# Editing an antibody interface against the toxin HigB-1

The surface of the bacterial toxin HigB-1 considered here runs along one face of a helix, through a short loop and onto a second helical stretch and the loop beyond it. It mixes acidic side chains with small and bulky hydrophobic ones, and it is covered by an antibody Fv made of a heavy and a light variable domain. All structures are computed, and every effect on binding is a judgement drawn from how a structure prediction model rates the interface, not a measurement.

Target sequence: MRFVIVSKKSLALYTELKGAERYPPGIVDAFFDAIAMIDAIQDDKELLAFRGYHFEKLKGKLKAFHSLRLNKQYRLLVKLLEDGEGKYFEIADIDDYH

Starting design: VH: EVQLVESGGGLVQPGGSLRLSCAASGFTFSSSRMHWVRQAPGKGLEWVASIDIKNGKTYYADSVKGRFTISADTSKNTAYLQMNSLRAEDTAVYYCARREHPSALAYWGQGTLVTVSS VL: DIQMTQSPSSLSASVGDRVTITCRASQSVYSLVAWYQQKPGKAPKLLIYSASYLQSGVPSRFSGSRSGTDFTLTISSLQPEDFATYYCQQGYSYPWTFGQGTKVEIK

Here is the predicted structure of the unmutated complex.
């Protein structure tokens, strides 16, 4: 599916590996894997086959977001949006959710 | 039940043309991505072409670009591979295949043999 | 183009053996690698998708793993029906590419 990275931190991480040292080992790899997976799917419901991501719409103050878990502590926040060409993901920040 | 049935294989001379068909059932064809994969006798698997049916985007292996055309007819739930300017190295069993998960081919037809020989 | 270098090209094993087949990508493909089993005269059958996820209906003795650009298919206890040819495939970038195959034979 189409995606756009809207967070300055996530964009710098994605394009330049900038800020990678802020995360424990494996989180940056998981971030790239999650984005590669988003790019590879044709529909957001396909993410439900990947139990490790726990793809879900969030509640409360984060109700505009879905999340993909990167491990037991970190998740990738995304928005599922639609324009004239169909659904796409807006990729936000890596969030500490524990 | 997902089913894919290839047809249209046969013997053809070098420089000739052939059209393969992949009749599909058991899933929503119009939003699918379909693939052709070939296997020369006694050899490994080679990806040939893909089509995203929803947006019409097509992709080809370099070995077939300009000679092969992948297409789909949603009214007939059928994908096609038009093969022109055929060469001996195009001799293979041709499979149509469908993904269920990203980047992986979960469903395959039984294949159809194309032989390019004088 | 991304090359998938598969090894070994063939192996002989006995029923009950642990079998390991490896595949190396020439550049990063993330986890977008699939494994297939093919028996003579039949279409390939998907075993593993996205490096480590087991396809529905595939026995749990099959598993997949990734370390960087190295991918591994493991059969924990080989059964008589597992004698076949196995292929890895990257689906990160077109053209999609397969390894050259590993033939698993009876010892």
């Amino acid at each position: 599916m189409r995606f756009v990275i809207v967070s300055k931190k996530s964009l710098a991480l994605y394009t330049e590996l900038k800020g990678a040292e802020r995360y424990p080992p494996g989180i940056v790899d998981a971030f790239f894997d999650a984005i590669a997976m988003i790019d590879a799917i044709q529909d957001d419901k396909e993410l439900l086959a990947f139990r490790g991501y726990h793809f879900e719409k969030l509640k409360g103050k984060l109700k505009a977001f879905h999340s993909l878990r990167l491990n037991k502590q970190y998740r990738l926040l995304v928005k599922l949006l639609e324009d004239g060409e169909g659904k796409y993901f807006e990729i936000a920040d890596i969030d500490d959710y524990h | 039940e997902v089913q894919l049935v290839e047809s249209g294989g046969g013997l053809v001379q070098p420089g000739g043309s052939l059209r393969l068909s992949c009749a599909a059932s058991g899933f929503t064809f119009s939003s699918s991505r379909m693939h052709w994969v070939r296997q020369a006798p006694g050899k490994g698997l080679e990806w040939v072409a893909s089509i995203d049916i929803k947006n019409g985007k097509t992709y080809y292996a370099d070995s077939v670009k300009g000679r092969f055309t992948i297409s789909a007819d949603t009214s007939k739930n059928t994908a096609y591979l038009q093969m022109n300017s055929l060469r001996a190295e195009d001799t293979a069993v041709y499979y149509c295949a469908r993904r269920e998960h990203p980047s992986a081919l979960a469903y395959w037809g039984q294949g159809t043999l194309v032989t390019v020989s004088s | 183009d991304i090359q998938m270098t598969q090894s070994p090209s063939s192996l002989s094993a006995s029923v009950g053996d642990r079998v390991t087949i490896t595949c190396r990508a020439s550049q990063s493909v993330y986890s977008l690698v699939a494994w297939y089993q093919q028996k003579p005269g039949k279409a390939p059958k998907l075993l593993i998708y996205s490096a480590s996820y087991l396809q529905s209906g595939v026995p749990s003795r099959f598993s997949g793993s990734r370390s960087g650009t190295d991918f591994t298919l493991t059969i924990s206890s080989l059964q008589p029906e597992d004698f076949a040819t196995y292929y890895c495939q990257q689906g990160y970038s077109y053209p999609w590419t397969f390894g050259q195959g590993t033939k698993v034979e009876i010892k």

Residues are numbered sequentially along each chain, not by an antibody convention. Antibody residues are marked heavy or light, and each candidate is built from the running best and compared with it.

In the starting model, light Tyr30 and Leu32 of CDR-L1 lie along the target's helix, and light Arg66 of the framework forms a salt bridge with target Asp33. Light Tyr49, Ser50 and Tyr53 gather around target Phe50. Heavy Pro102 of CDR-H3 sits among hydrophobic side chains, while heavy Arg33 and Arg99 meet target Gln42.

## Light Tyr30His

Light Tyr30His is predicted to bind better than the starting design. The tyrosine rests against target Phe32 and Ala36. Histidine keeps both neighbours and also reaches target Asp33, with which it forms a hydrogen bond. The gain plausibly comes from a ring that still covers the hydrophobic patch while placing a donor near the carboxylate. This candidate becomes the running best.

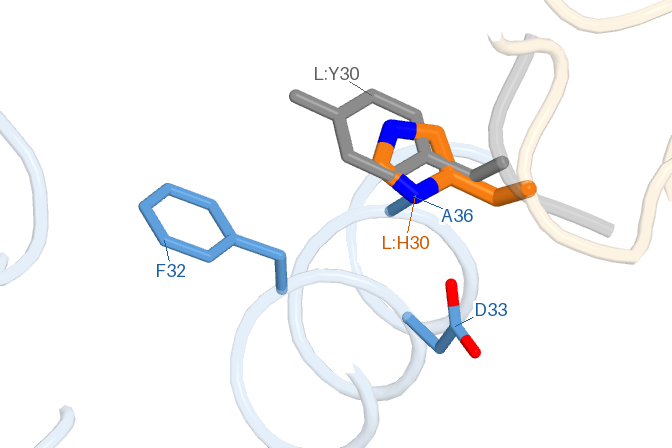
Light Tyr30His beside target Phe32, Asp33 and Ala36, with the old side chain in gray, the new one in orange and target residues in blue. In every panel, a dashed line is a polar contact in that particular model; the text goes by what most predictions agree on, which may be fewer bonds.

## Heavy Arg99Asn + light Tyr53Phe

The calculation strongly disfavors heavy Arg99Asn + light Tyr53Phe, and the model cannot place the antibody with confidence. Heavy Arg99, in CDR-H3, lies against target Gln42, hydrogen-bonds to it and forms a salt bridge with target Glu46. Asparagine has neither its reach nor its charge. Light Tyr53, in CDR-L2, contacts target Phe50, and the edit preserves its ring while removing the hydroxyl. The arginine looks like the greater loss, but the two effects are not separated. Neither edit is kept.

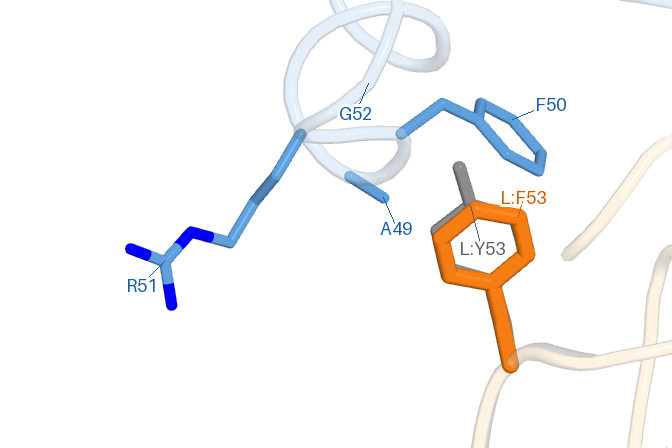
Light Tyr53Phe, laid onto the earlier pose, near target Ala49, Phe50, Arg51 and Gly52.

## Heavy Arg99Gln + light His30Tyr + light Ser31Pro

Heavy Arg99Gln + light His30Tyr + light Ser31Pro is predicted to bind worse. The antibody adopts a different pose, in which heavy Gln99 has no consistent partner. Light Tyr30 now meets target Leu17, Val28, Asp29 and Phe32. Light Pro31 also meets target Phe32, whereas the serine only brushes target Asp33 and Met37. Giving up both the salt bridge to Glu46 and the histidine's hydrogen bond may let the antibody slide, although no single edit can be blamed. The running best is unchanged.

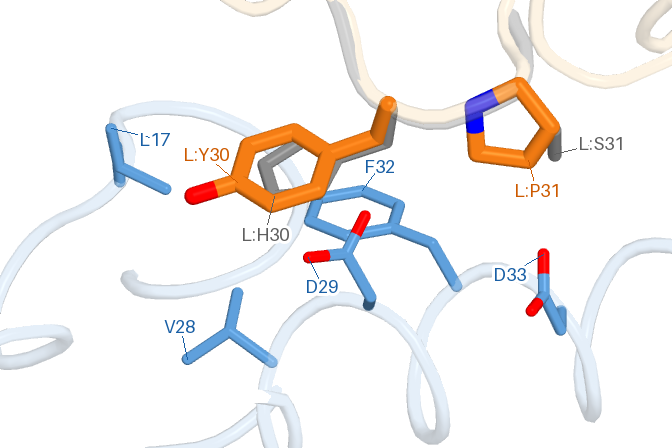
Light His30Tyr + light Ser31Pro, with the old binder laid onto the new pose, near target Leu17, Val28, Asp29, Phe32 and Asp33.

## Heavy Glu100Lys

Heavy Glu100Lys is predicted to bind much worse. The glutamate, in CDR-H3, only grazes target Glu46, and a positive charge near that acid might seem helpful, yet no reliable complex emerges. The contacts do not explain this. Glu100 may support the shape of its loop, or lysine may be poorly tolerated next to heavy Arg99. The glutamate stays.

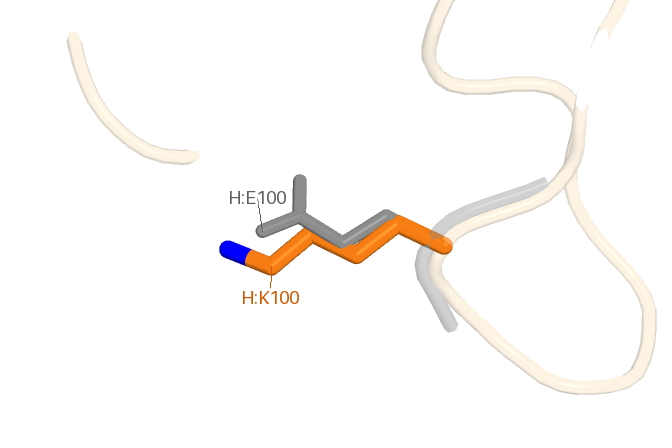
Heavy Glu100Lys laid onto the earlier pose, with no target residue close enough to be drawn.

## Heavy Lys54Arg + light Ser31Pro

Heavy Lys54Arg + light Ser31Pro is favored by the calculation. In CDR-H2, heavy Lys54 makes no lasting contact, and the arginine just reaches target Gln42. Light Pro31 settles against target Asp33, which the serine only skims. Proline also restricts the backbone and may hold CDR-L1 in a suitable shape beside the helix. Either edit could supply the gain, and both enter the running best.

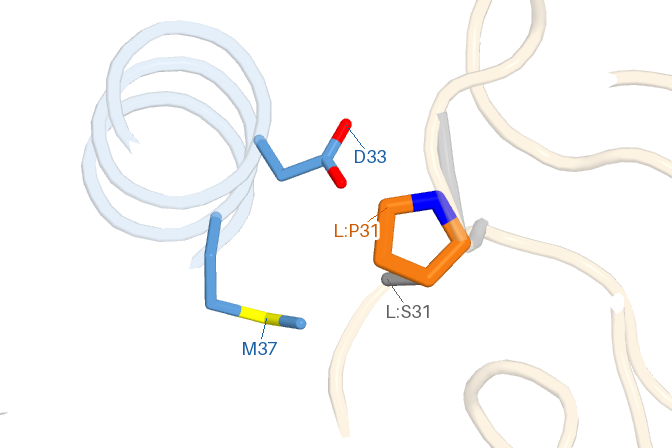
Light Ser31Pro beside target Asp33 and Met37.

## Light Tyr53Ala

With light Tyr53Ala, the design is predicted to bind far worse. In the running best, the tyrosine lies against target Phe50 and hydrogen-bonds to the backbone of target Gly52. Alanine is too small for either role, and the antibody's position becomes uncertain. Since this is a lone edit, it shows that the prediction depends on this side chain, probably because its ring helps enclose Phe50. Tyrosine is retained.

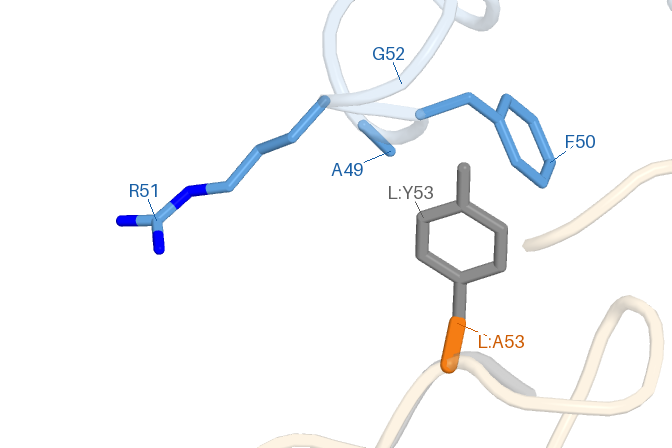
Light Tyr53Ala, laid onto the earlier pose, near target Ala49, Phe50, Arg51 and Gly52.

## Heavy Arg99Trp + heavy Ser103Thr

Heavy Arg99Trp + heavy Ser103Thr is heavily disfavored by the calculation, which finds no dependable binding arrangement. Tryptophan puts a broad, neutral ring where arginine engages target Gln42 and Glu46. Threonine adds a branch at heavy position 103, where serine lies just within reach of target Ala40. Asparagine, glutamine and tryptophan at heavy position 99 have all accompanied losses, consistent with a need for the salt bridge, though each comes with other edits. The pair is discarded.

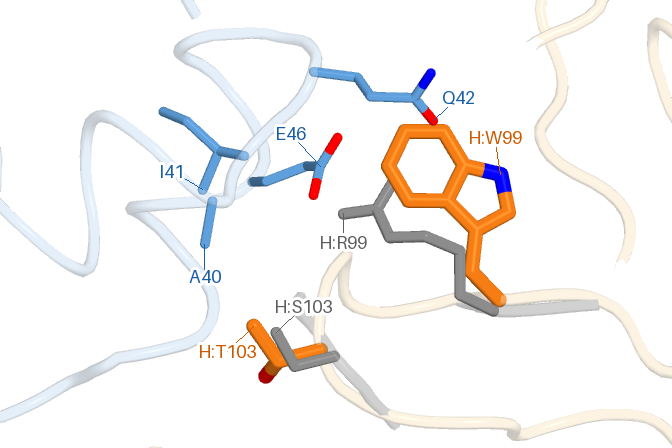
Heavy Arg99Trp + heavy Ser103Thr, laid onto the earlier pose, near target Ala40, Ile41, Gln42 and Glu46.

## Light His30Tyr

Light His30Tyr is predicted to bind much worse than the running best. Restoring the original residue removes the histidine that hydrogen-bonds to target Asp33, and the model no longer settles on a complex. The direction agrees with the first candidate, but the severity is notable because the starting design accommodates tyrosine. The neighbouring light Pro31 may leave the loop less able to adjust around the larger ring. Histidine remains.

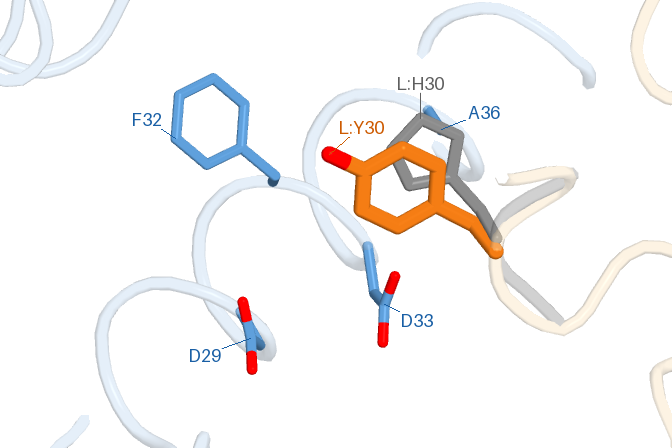
Light His30Tyr, laid onto the earlier pose, near target Asp29, Phe32, Asp33 and Ala36.

## Heavy His101Gly + heavy Pro102Ser

For heavy His101Gly + heavy Pro102Ser, the prediction is far worse binding. Heavy His101 has only a marginal contact with target Ala49, but heavy Pro102 nestles among target Met37, Ala40, Ile41 and Phe50. Serine brings a polar group into that hydrophobic hollow, and both edits should loosen the tip of CDR-H3. Either effect could explain why no trustworthy placement is found. Both edits are dropped.

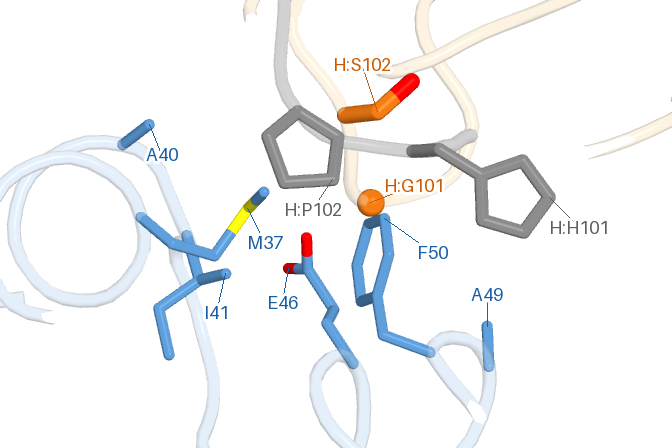
Heavy His101Gly + heavy Pro102Ser, laid onto the earlier pose, near target Met37, Ala40, Ile41, Ala49 and Phe50.

## Heavy Pro102Val

The calculation strongly disfavors heavy Pro102Val. Valine still contacts target Met37, Ala40 and Phe50, but loses target Ile41. Elsewhere, heavy Arg54 gains a hydrogen bond to the backbone of target Gln42, and light Tyr53 loses its bond to target Gly52. Because valine is nonpolar and close to proline in size, the large penalty suggests that the ring's shape or its hold on the backbone matters as well as hydrophobicity. Proline keeps its place.

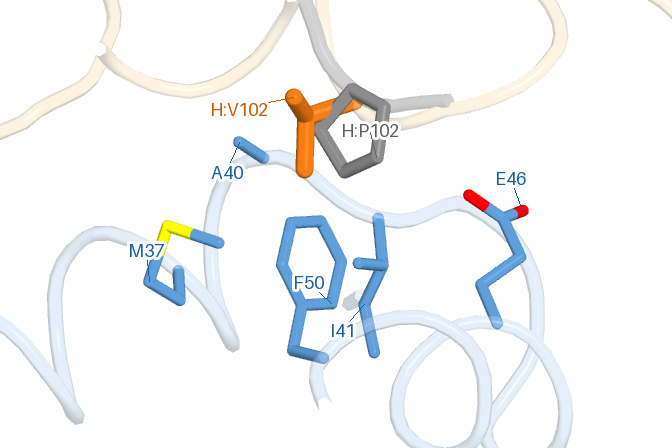
Heavy Pro102Val among target Met37, Ala40, Ile41, Glu46 and Phe50.

## Light His30Arg

Light His30Arg is predicted to bind about as well as the running best. Arginine preserves the contacts with target Phe32 and Ala36 and forms salt bridges with target Asp29 and Asp33, while light Tyr53 loses its hydrogen bond to target Gly52. The charge suits this acidic helix, but exposed salt bridges compete with water and immobilize a flexible side chain, which may limit their value. The edit is not adopted from this candidate.

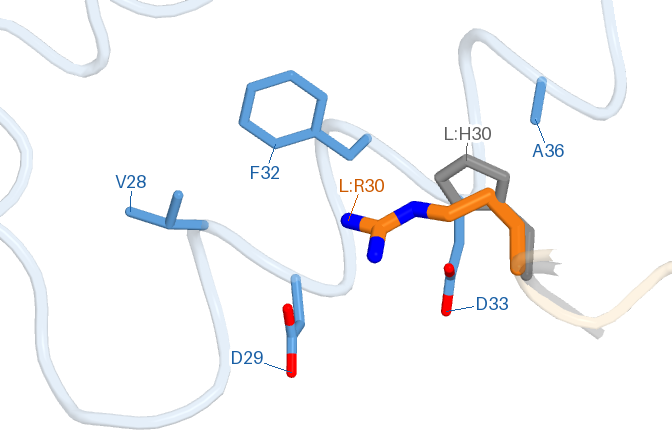
Light His30Arg beside target Asp29, Phe32, Asp33 and Ala36.

## Heavy Pro102Ile + light Tyr92Val

Heavy Pro102Ile + light Tyr92Val is disfavored by the calculation. The antibody moves to another pose, with heavy Ile102 out of the hydrophobic hollow and against target Phe3 and Tyr14. In CDR-L3, light Val92 meets target Leu17, whereas the tyrosine lightly touches target Ala36. These contacts belong to a different interface and do not refine the existing one. The move fits a preference for proline in the hollow, though the light edit may contribute. The running best stands.

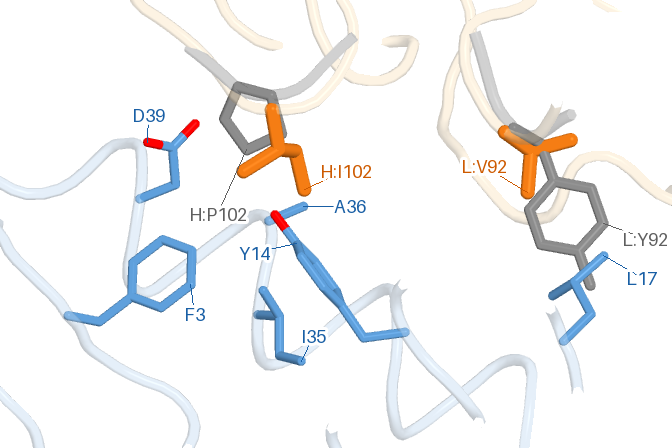
Heavy Pro102Ile + light Tyr92Val, with the old binder laid onto the new pose, near target Phe3, Tyr14, Leu17 and Ala36.

## Light His30Asp + light Pro31His + light Ser50Met

Light His30Asp + light Pro31His + light Ser50Met is predicted to bind far worse, and its docking is unresolved. Aspartate at light position 30 would face the like charges of target Asp29 and Asp33. Histidine replaces the proline that rests on Asp33, and methionine adds bulk where a small serine adjoins target Phe50. Repulsion, a looser loop and crowding are all plausible causes. None of the edits is carried forward.

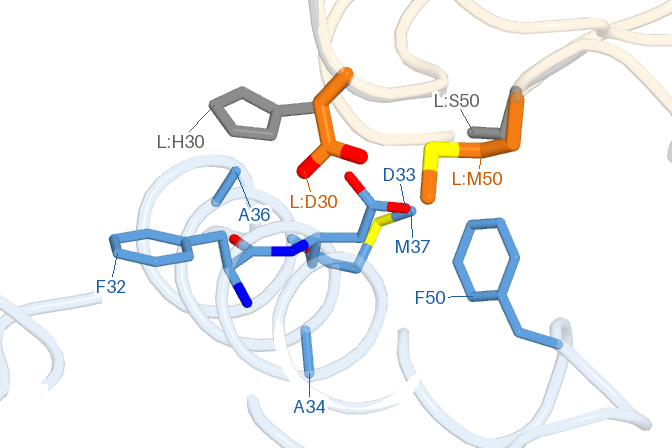
Light His30Asp + light Ser50Met, laid onto the earlier pose, near target Phe32, Asp33, Ala36, Met37 and Phe50.

## Heavy Arg33Thr + light His30Arg + light Leu32Asn

The calculation weighs heavily against heavy Arg33Thr + light His30Arg + light Leu32Asn, giving no credible pose. Light Arg30 is tolerated alone, so suspicion falls on the other edits or the combination. Threonine shortens the CDR-H1 side chain that lies against target Gln42. Asparagine puts a polar amide where light Leu32 covers target Met37 and Ala40, a poor match for those nonpolar groups. The candidate is set aside.

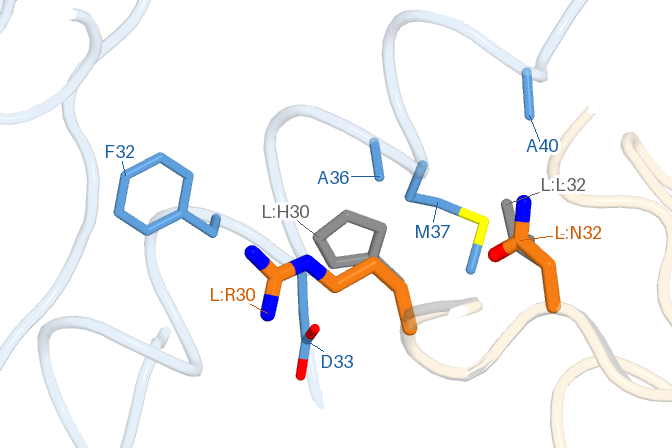
Light His30Arg + light Leu32Asn, laid onto the earlier pose, near target Phe32, Asp33, Ala36, Met37 and Ala40.

## Heavy Asp52Asn + heavy His101Met + light Ser50Leu

Heavy Asp52Asn + heavy His101Met + light Ser50Leu is predicted to bind much worse, with little certainty about where the antibody sits. Heavy Asp52 and His101 are peripheral to target Gln42 and Ala49, respectively, while light Ser50 directly adjoins target Phe50. Leucine, like methionine before it, may be too large for that space, but the heavy edits could also disturb their loops. All are rejected.

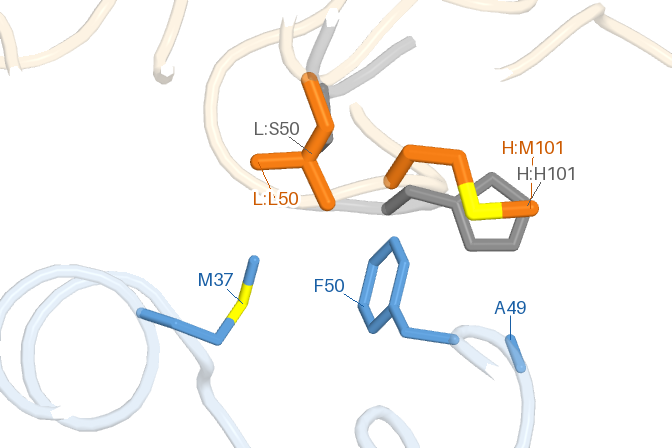
Light Ser50Leu + heavy His101Met near target Met37, Ala49 and Phe50.

## Heavy Ser31Thr + heavy Arg33Asn + light His30Arg

Heavy Ser31Thr + heavy Arg33Asn + light His30Arg is predicted to bind better. Light Arg30 again bridges target Asp29 and Asp33 and covers Phe32 and Ala36, and it now hydrogen-bonds to the Asp29 backbone too. Heavy Thr31, like the serine, only grazes target Gln42, and heavy Asn33 touches it less than the arginine does. Heavy Arg54 gains a hydrogen bond to the Gln42 backbone. Light Leu32 exchanges target Met37 for Ala36, and light Tyr53 loses its bond to target Gly52.

Since light Arg30 alone makes little difference, the gain appears to need one or both heavy edits, perhaps because a shorter residue at heavy position 33 lets the antibody reseat. All three edits join the running best.

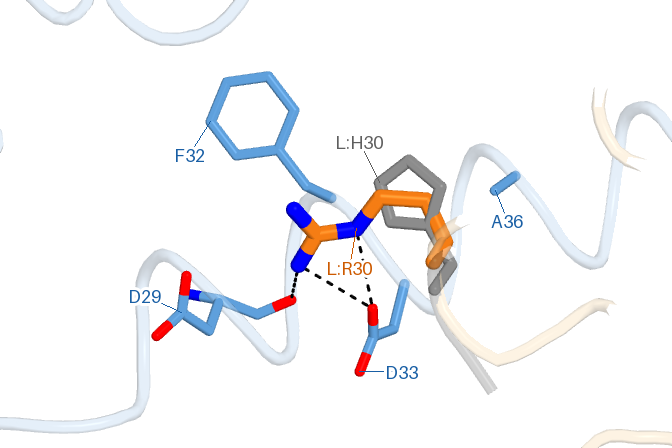
Light His30Arg beside target Asp29, Phe32, Asp33 and Ala36.

## Heavy Arg54Gln + heavy Pro102Ala + light Tyr49Phe

Heavy Arg54Gln + heavy Pro102Ala + light Tyr49Phe is strongly disfavored, and the calculation yields no convincing complex. Glutamine replaces the arginine bonded to the backbone of target Gln42, and phenylalanine removes a hydroxyl from the framework residue beside target Phe50. Alanine would fill less of the hollow than proline and constrain CDR-H3 less. Earlier results make that the likeliest cause, without isolating it. The running best is retained.

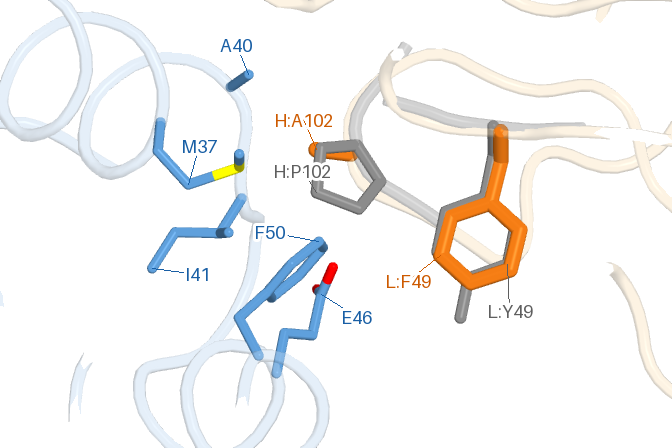
Heavy Pro102Ala + light Tyr49Phe, laid onto the earlier pose, near target Met37, Ala40, Ile41 and Phe50.

## Heavy Arg54Thr + light Ser50Ala

Heavy Arg54Thr + light Ser50Ala leaves predicted binding essentially unchanged. Heavy Thr54 loses the hydrogen bond to target Gln42 and finds no regular partner, while light Ala50 maintains the contact with target Phe50. Unless the effects cancel, both the arginine's bond and the serine's hydroxyl are dispensable, and small size may be what counts at light position 50. Neither edit is taken up.

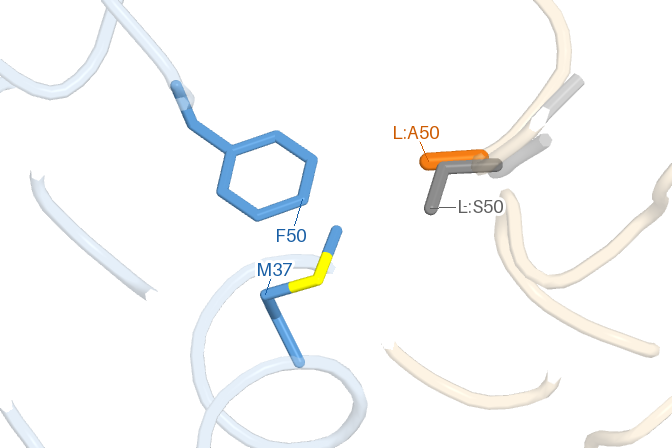
Light Ser50Ala beside target Met37 and Phe50.

## The resulting design and the preferences of the target

The best design overall carries heavy Ser31Thr + heavy Arg33Asn + heavy Lys54Arg + light Tyr30Arg + light Ser31Pro. It is predicted to bind far better than the starting design, and its interface is modelled with confidence.

Final design: VH: EVQLVESGGGLVQPGGSLRLSCAASGFTFSTSNMHWVRQAPGKGLEWVASIDIRNGKTYYADSVKGRFTISADTSKNTAYLQMNSLRAEDTAVYYCARREHPSALAYWGQGTLVTVSS VL: DIQMTQSPSSLSASVGDRVTITCRASQSVRPLVAWYQQKPGKAPKLLIYSASYLQSGVPSRFSGSRSGTDFTLTISSLQPEDFATYYCQQGYSYPWTFGQGTKVEIK

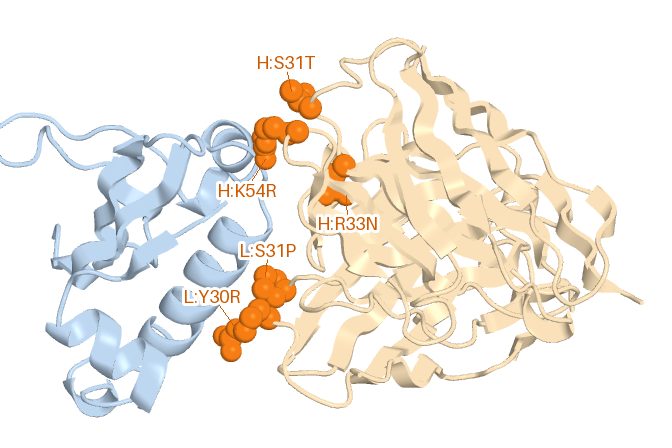
The whole final complex, with the target in pale blue, the binder in pale orange and side chains that differ from the start as orange spheres.

At the center of the interface, the predictions favor proline at heavy position 102, in the hollow formed by target Met37, Ala40, Ile41 and Phe50. Even valine is a poor substitute. Around Phe50 they favor the aromatic light Tyr53, whose hydrogen bond to Gly52 appears optional, alongside light Tyr49 and a small serine or alanine at light position 50.

Along the helix, they favor histidine or arginine at light position 30, covering target Phe32 and Ala36 while engaging the acidic edge at Asp33. Light Pro31, the nonpolar Leu32, Tyr92 and the Arg66 salt bridge complete this side of the final model. Across the interface, every favored design keeps heavy Arg99 paired with target Glu46, whereas heavy positions 31, 33 and 54, around target Gln42, allow some variation.

The clearest edits to avoid, on these predictions, are heavy Pro102Val, heavy Glu100Lys, light Tyr53Ala and a return to tyrosine at light position 30. Evidence from combined edits also argues, less firmly, against a neutral residue at heavy position 99, an acid at light position 30, a polar residue at light position 32 and bulk at light position 50.